The starting design is an antibody Fv that sits against a largely helical surface of an ANTAR domain-containing protein from Paraglaciecola sp., making most of its contacts through the heavy chain.

Target: MKKITNELELALQAIAEQKTINRAKLLLMQQLNYNESQAHRALQKQAMDQKVSLAEMSGLVIKASGSK

Starting Fv: VH: EVQLVESGAEVKKPGASVKVSCKASGYNFTDYNIHWVRQAPGQRLEWMGWIMPLANLTKYSQKFQDRVTITRDTSASTAYMELSSLRSEDTAIYYCARLHERSSETDDGNGPPGNDYWGQGTLVTVSS VL: QSALTQPASVSGSPGQSITISCTGTSSDVGNFNDASWFQQHPGKAPKLMLYDVSNRPSGVSSRFSGSKSGNTASLTISGLQAEDEADYYCSSSAKDLTLVFGGGTKLTVL

The two are predicted to dock like this:
């Protein structure tokens, strides 16, 4: 039995993470008037500072924009 | 030349609210989190929460989460802490702080790597 | 009730070395990879002395050093001086990205 299902799940997770990152960048570009490079670097800096992945930091940014 | 300057001392009655400001200068305000820490007279430090000005992301101490709101105005490079339903035990000095962050090596004049910066403290007195 | 426990006081004589401990009392504070230490003189704001266990900010004397073992972080001050008399606080991030302070240790230099 091949483990093709596991490889597909990993690929789907990577796609979902990239979508989350892209959404967070767009929010920063709109709210702070950043270009894409500035938004990406700002997310990377915060992910490094908080010791979380870029996808996790992006998720936190999206959640903060939807809450009060 | 990183500076955090807080608003002046406040005297409040029980049940009121207080809002303390923290104006940052000498660095890019959206690059660093601002923490709020209080200290009652003769007592230990208590962490209240932080804000990430980049995304208006906040985290709160469980003790204060129902009464504290931390906000910011990026155009004014200013963070705010509002504490509601004040009690006499809320009498304390309230500090804002920019604490150490791993990526402090940016070339934008953010100050020496590894350093922290604190406001001068705001005394809030709650008495009837 | 802090999740980080410190001794209430420590004393030493000029020139001696002293160590202040900081022990996690909950799994939420993790492994102390981000342990920090703050010095506070009376009437002043705290000042960061160590971060990420053992790193010194710019301008902090090499007399201040840090280590960890298990769920305990340690601050060691060598060559004790009168100006080291202060309160010392450890801190660590919890898993939910909140910050926790220890209860503080008063260092007296005799």
């Amino acid at each position: 039995m091949k483990k093709i299902t596991n490889e597909l799940e990993l690929a789907l997770q990577a796609i979902a993470e990239q979508k989350t990152i892209n959404r967070a960048k767009l929010l920063l570009m709109q709210q702070l008037n950043y270009n894409e490079s500035q938004a990406h670097r700002a997310l990377q800096k915060q992910a490094m500072d908080q010791k979380v992945s870029l996808a996790e930091m992006s998720g936190l940014v999206i959640k903060a924009s939807g809450s009060k | 030349e990183v500076q955090l300057v807080e608003s002046g001392a406040e005297v409040k009655k029980p049940g009121a609210s207080v809002k303390v400001s923290c104006k940052a200068s000498g660095y890019n305000f959206t690059d660093y989190n601002i923490h709020w820490v209080r200290q009652a007279p003769g007592q230990r430090l208590e962490w209240m929460g932080w804000i990430m000005p980049l995304a208006n992301l906040t985290k709160y101490s469980q003790k204060f989460q129902d009464r504290v709101t931390i906000t910011r105005d990026t155009s004014a490079s200013t963070a705010y802490m509002e504490l509601s339903s004040l009690r006499s035990e809320d009498t304390a000095i309230y500090y804002c702080a920019r604490l150490h962050e791993r990526s402090s090596e940016t070339d934008d004049g953010n100050g020496p790597p590894g350093n922290d910066y604190w406001g001068q403290g705001t005394l809030v007195t709650v008495s009837s | 009730q802090s999740a980080l426990t410190q001794p209430a006081s420590v004393s030493g004589s000029p020139g001696q070395s002293i160590t202040i401990s900081c022990t996690g009392t909950s799994s939420d504070v993790g492994n102390f990879n981000d342990a920090s230490w703050f010095q506070q003189h009376p009437g002043k704001a705290p000042k960061l002395m160590l971060y990420d266990v053992s790193n010194r900010p710019s301008g902090v004397s090499s007399r201040f050093s840090g280590s960890k073992s298990g769920n305990t972080a340690s601050l060691t001050i060598s060559g004790l001086q009168a100006e080291d008399e202060a309160d010392y606080y450890c801190s660590s991030s919890a898993k939910d990205l909140t910050l926790v302070f220890g209860g503080g240790t008063k260092l007296t230099v005799l």

All structures here are computed, and each verdict on affinity reflects a prediction about the interface, with nothing measured. Numbering runs sequentially along each chain. Antibody residues are marked heavy or light, and the rest belong to the target.

Heavy CDR-H2 lies over a hydrophobic patch that includes L28, L32, A42, M57 and V61. Heavy CDR-H1 hydrogen-bonds to Y34, K45 and Q46, heavy CDR-H3 meets K45, M48 and D49, and light D52 forms a salt bridge with K51. Each mutant is built on and compared with the incumbent, the best design so far.

The first mutant combines heavy D31Y and R102L. The aspartate makes backbone hydrogen bonds with K45 and Q46, while the arginine touches M48, makes one with D49 and lies near the like-charged K51. Predicted affinity decreases. The tyrosine keeps its bonds and adds packing, but the leucine only rests against K51, so losing the D49 bond may be the cost.

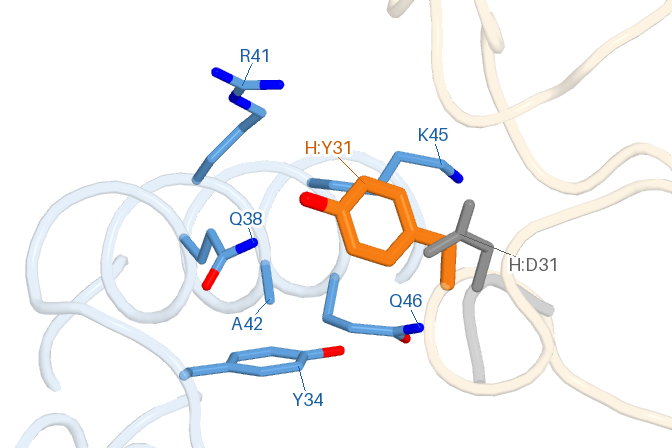
Heavy D31Y near target A42, K45 and Q46, with the old side chain gray, the new one orange and target residues blue. Here and below, any dashes link polar atoms that lie close in one sampled model; some don't hold up in repeat predictions, and the text doesn't count them.

Light N33W, S93K and L97F come next. The asparagine grazes K51, the serine has no steady partner, and the leucine brushes Q50, V52 and L60. Predicted affinity increases, and this mutant becomes the incumbent. Light W33 lies against K51, light K93 hydrogen-bonds to Q50, and light F97 packs on V52. Longer side chains probably close a gap, outweighing the loss of heavy E101's salt bridge with K45.

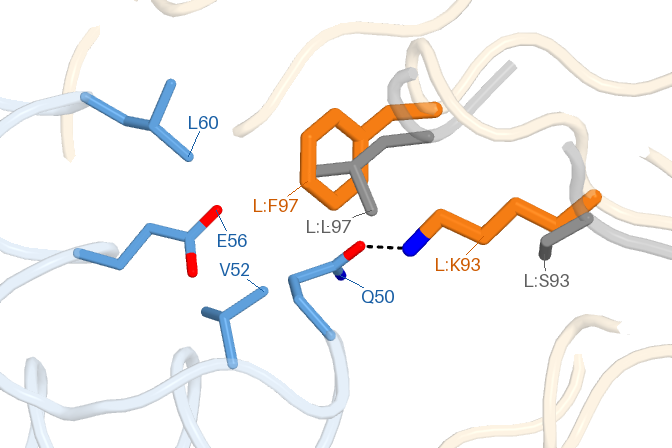
Light L97F and S93K with target Q50, V52, E56 and L60.

Heavy Y32D and L54Y are joined by light F32E. Heavy Y32 rests on K45 and heavy L54 on L28 and A42, whereas light F32 has no stable contact. There is a large decrease in predicted affinity, and no reliable pose emerges. Tyrosine may crowd the hydrophobic patch, though exchanging two aromatics for acids could matter as much.

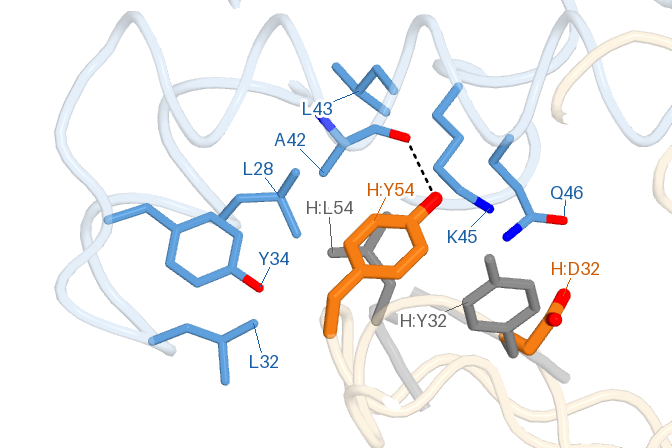
Heavy L54Y and Y32D with target L28, A42 and K45.

Heavy N28L, heavy S103Y and light F97T replace a faint contact with Y34, contacts with K45 and D49, and packing on V52, respectively. Predicted affinity decreases. The leucine remains peripheral, the tyrosine meets M48, and the threonine loses steady contact. Bonds from heavy R102 to D49 and light K93 to Q50 also vanish, and new contacts elsewhere apparently do not compensate.

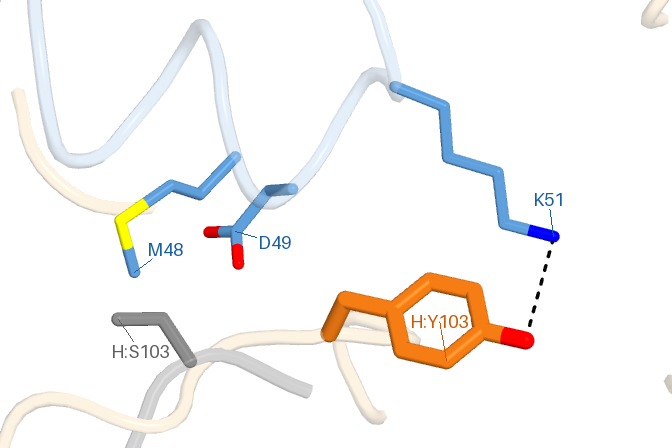
Heavy S103Y near target M48, D49 and K51, with the earlier binder superposed on the new pose.

In the mutant carrying heavy R102S, heavy S103D and light W33D, both heavy positions previously make backbone hydrogen bonds with D49, and the arginine and tryptophan flank K51. The result is a decrease in predicted affinity. Heavy S102 still touches D49, heavy D103 hardly does, and light D33 has no steady partner. Losing both bonds and the cover over K51 is a plausible cause.

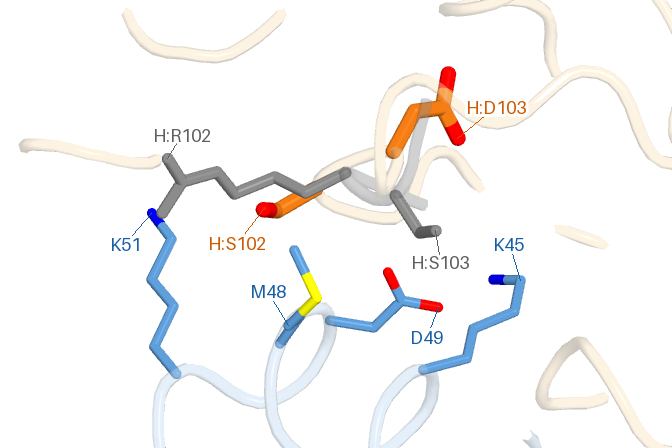
Heavy R102S and S103D with target K45, M48, D49 and K51.

Heavy L57A, light F32I and light F97Y alter a contact with A64, a position without a steady partner, and a contact with V52. Predicted affinity decreases sharply, leaving no trustworthy pose. Alanine may fall short of A64, or the tyrosine hydroxyl may suit the nonpolar V52 poorly.

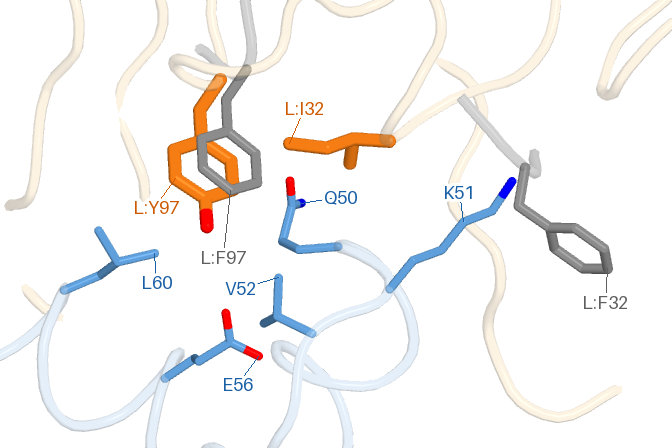
Light F97Y and F32I with target Q50, K51, V52 and L60.

Heavy E101K and R102K are tested with light W33F. The glutamate sits against the like-charged D49, the arginine bonds to D49, and both arginine and tryptophan touch K51. A steep decrease in predicted affinity follows, with the pose uncertain. Although lysine could complement D49, it also adds positive charge near K45 and K51, which may work against it.

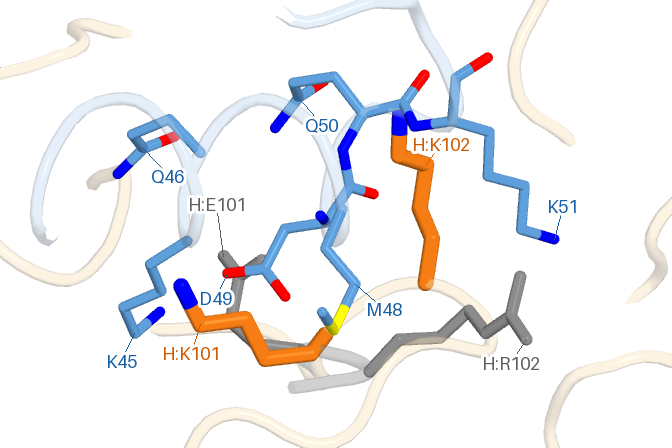
Heavy R102K and E101K near target K45, D49 and K51, with the mutant superposed on the incumbent's pose.

Heavy D31A, heavy E101N and light K93W change residues that engage K45 and Q46, D49, and Q50, respectively. Predicted affinity decreases greatly, and the complex cannot be modelled with confidence. Tryptophan may be too bulky to replace the lysine bonded to Q50, but the three effects cannot be separated.

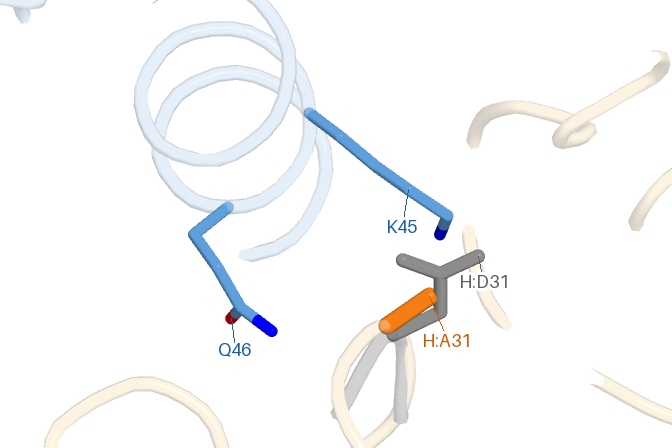
Heavy D31A with target K45 and Q46.

Heavy P53A and E101S replace a proline without steady contact and the glutamate beside D49. Predicted affinity increases, making this the incumbent. Heavy A53 still has no partner, but heavy S101 hydrogen-bonds to K45 and D49. Heavy N33 gains a bond to Q46 as heavy D31 loses one, and heavy R102 adds a bond to the D49 backbone. Exchanging charge repulsion for hydrogen bonds is the likely benefit, though the alanine may also help by relaxing its loop.

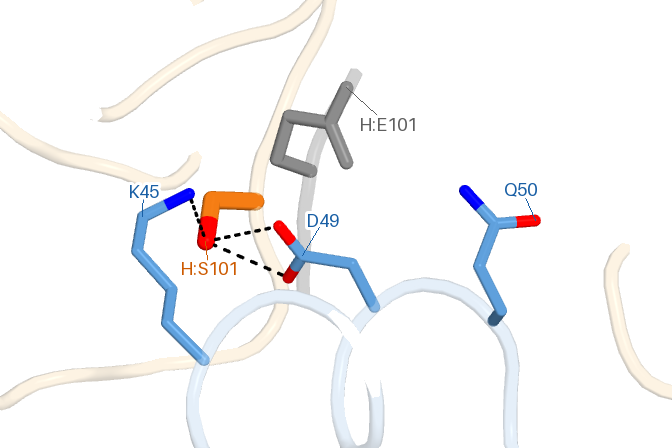
Heavy E101S with target K45, D49 and Q50.

Heavy D31R and L54H act on the backbone bond with K45 and the packing against L28, Y34 and A42. Predicted affinity decreases markedly. The arginine only skims the target, and the histidine touches L32 and A42 but leaves L28 and Y34. A positive charge beside K45 and a polar ring in a hydrophobic patch may both be unfavorable.

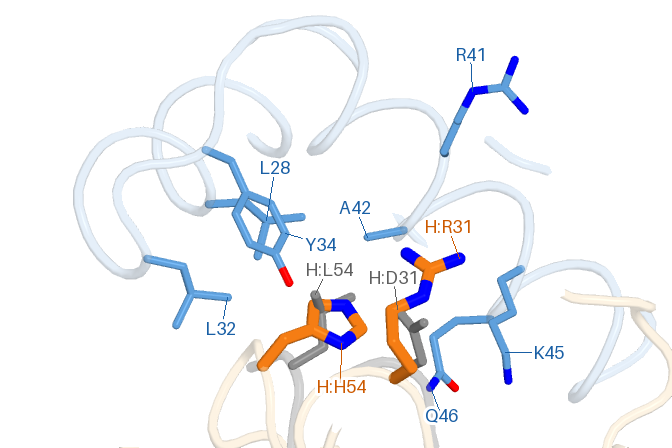
Heavy L54H and D31R with target L28, L32, Y34, A42 and K45.

Heavy M52N accompanies light W33L and F97L. The methionine spans Q46 and M57, the tryptophan covers K51, and the phenylalanine now reaches Q50, V52 and L60. The decrease in predicted affinity is large. The asparagine bonds to Q46 and light L33 makes a backbone bond with K51, but light L97 retains only Q50. New polar contacts seem a poor exchange for packing on M57, V52 and L60, especially as bonds from heavy T30 and N33 disappear.

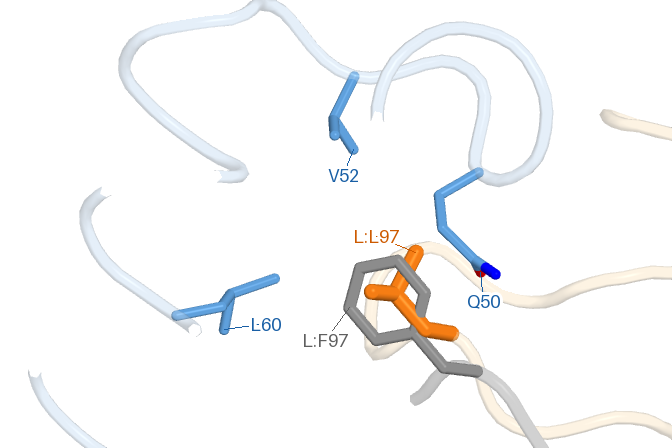
Light F97L with target Q50, V52 and L60.

Heavy N28T, D31Q and S103D change an unengaged residue, the backbone partner of K45, and a serine that now only grazes K45, M48 and D49. Predicted affinity is essentially unchanged, so the incumbent stays. The glutamine preserves the backbone bond, and the aspartate packs on K45 and M48 and forms a salt bridge with R41. The contacts do not explain why these additions bring no gain.

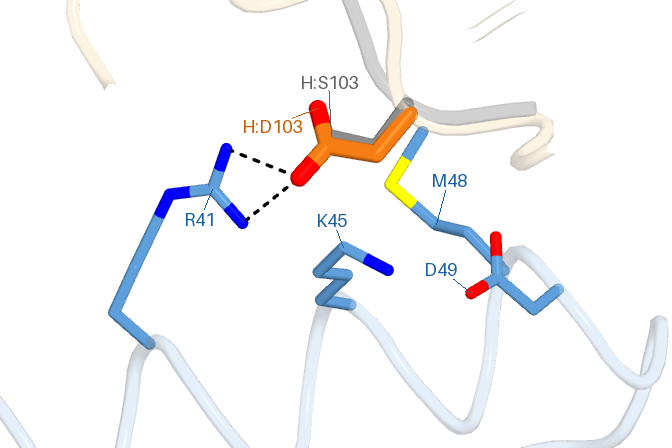
Heavy S103D with target R41, K45, M48 and D49.

Heavy M52Q and L57V alter the residues lying against Q46 and M57, and against A64. Predicted affinity decreases steeply, and no dependable pose is found. Like asparagine before it, glutamine may be too polar for M57, while valine shortens the reach toward A64.

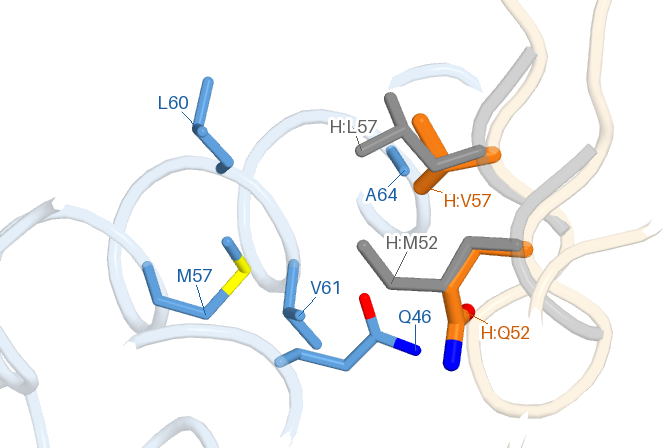
Heavy M52Q and L57V near target Q46, M57 and A64, with the mutant superposed on the incumbent's pose.

Heavy T30A and S101G remove hydroxyls from residues that hydrogen-bond to Y34 and to K45 and D49. A large decrease in predicted affinity results. Both replacements make only glancing contact, and neighboring bonds from heavy D31 and R102 are lost too. The small polar residues probably help hold their loops in place.

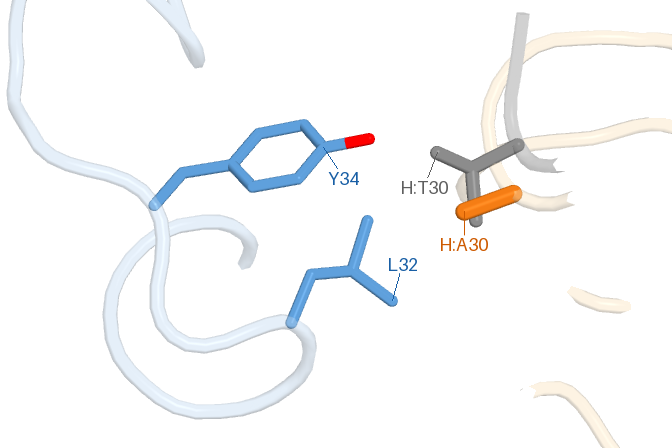
Heavy T30A with target L32 and Y34.

Heavy L54H is paired with light F97A, changing the contacts with L28, Y34 and A42 and with Q50, V52 and L60. Predicted affinity again decreases greatly, with no credible pose. Disturbing both hydrophobic patches at once is the likely reason.

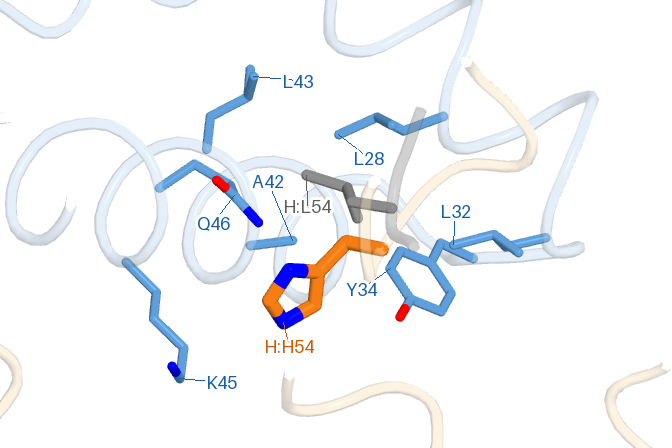
Heavy L54H with target L28, L32, Y34 and A42.

Heavy L54I, N56P and E105D revisit that leucine and replace an asparagine brushing A64 and a glutamate with no steady partner. Predicted affinity increases, and the mutant takes over as incumbent. The isoleucine fits against L28, L32, A42 and Q46, the proline packs on A64, and the aspartate just reaches R41. Closer nonpolar packing and a stiffer loop may contribute, though no single mutation can be credited.

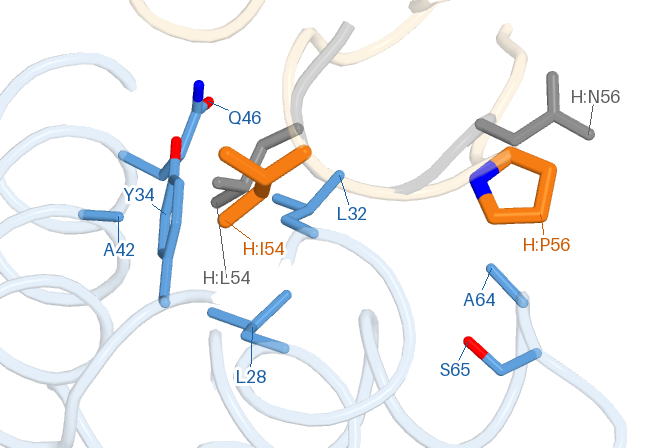
Heavy L54I and N56P with target L28, L32, A42, Q46 and A64.

This last incumbent is the best design overall, with a confidently modelled interface and a large increase in predicted affinity over the start. It carries heavy P53A, L54I, N56P, E101S and E105D, and light N33W, S93K and L97F.

Final Fv: VH: EVQLVESGAEVKKPGASVKVSCKASGYNFTDYNIHWVRQAPGQRLEWMGWIMAIAPLTKYSQKFQDRVTITRDTSASTAYMELSSLRSEDTAIYYCARLHSRSSDTDDGNGPPGNDYWGQGTLVTVSS VL: QSALTQPASVSGSPGQSITISCTGTSSDVGNFWDASWFQQHPGKAPKLMLYDVSNRPSGVSSRFSGSKSGNTASLTISGLQAEDEADYYCSSKAKDFTLVFGGGTKLTVL

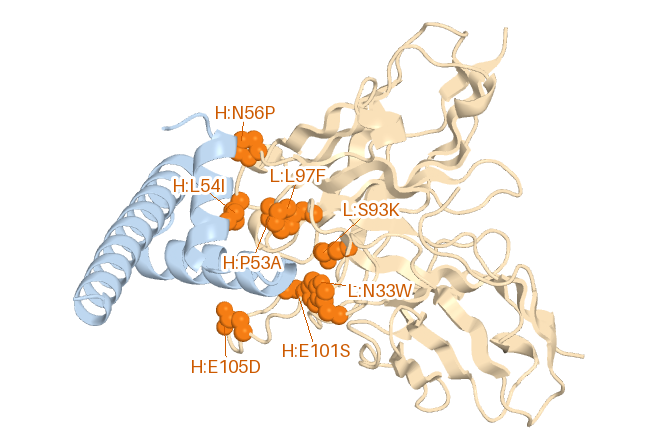
The final complex, with the target pale blue, the binder pale orange and side chains that differ from the start as orange spheres.

Because the mutations come in groups, preferences at single positions remain inferences. Against this target, the predictions favor two hydrophobic contacts flanking a polar center. One needs an aliphatic residue at heavy 54 against L28, L32 and A42, supported by heavy M52 on M57 and heavy P56 and L57 on A64. The other needs phenylalanine at light 97 over V52 and L60, with light W33 on K51 and light K93 at Q50 nearby. Hydrogen bonds are favored from heavy T30 to Y34, heavy N33 to Q46, and heavy S101 and R102 to D49. The predictions argue against polar rings at heavy 54, amides at heavy 52, smaller side chains at light 97, an acid at heavy 101, added positive charge near K45, and stripping the hydroxyls from heavy 30 and 101.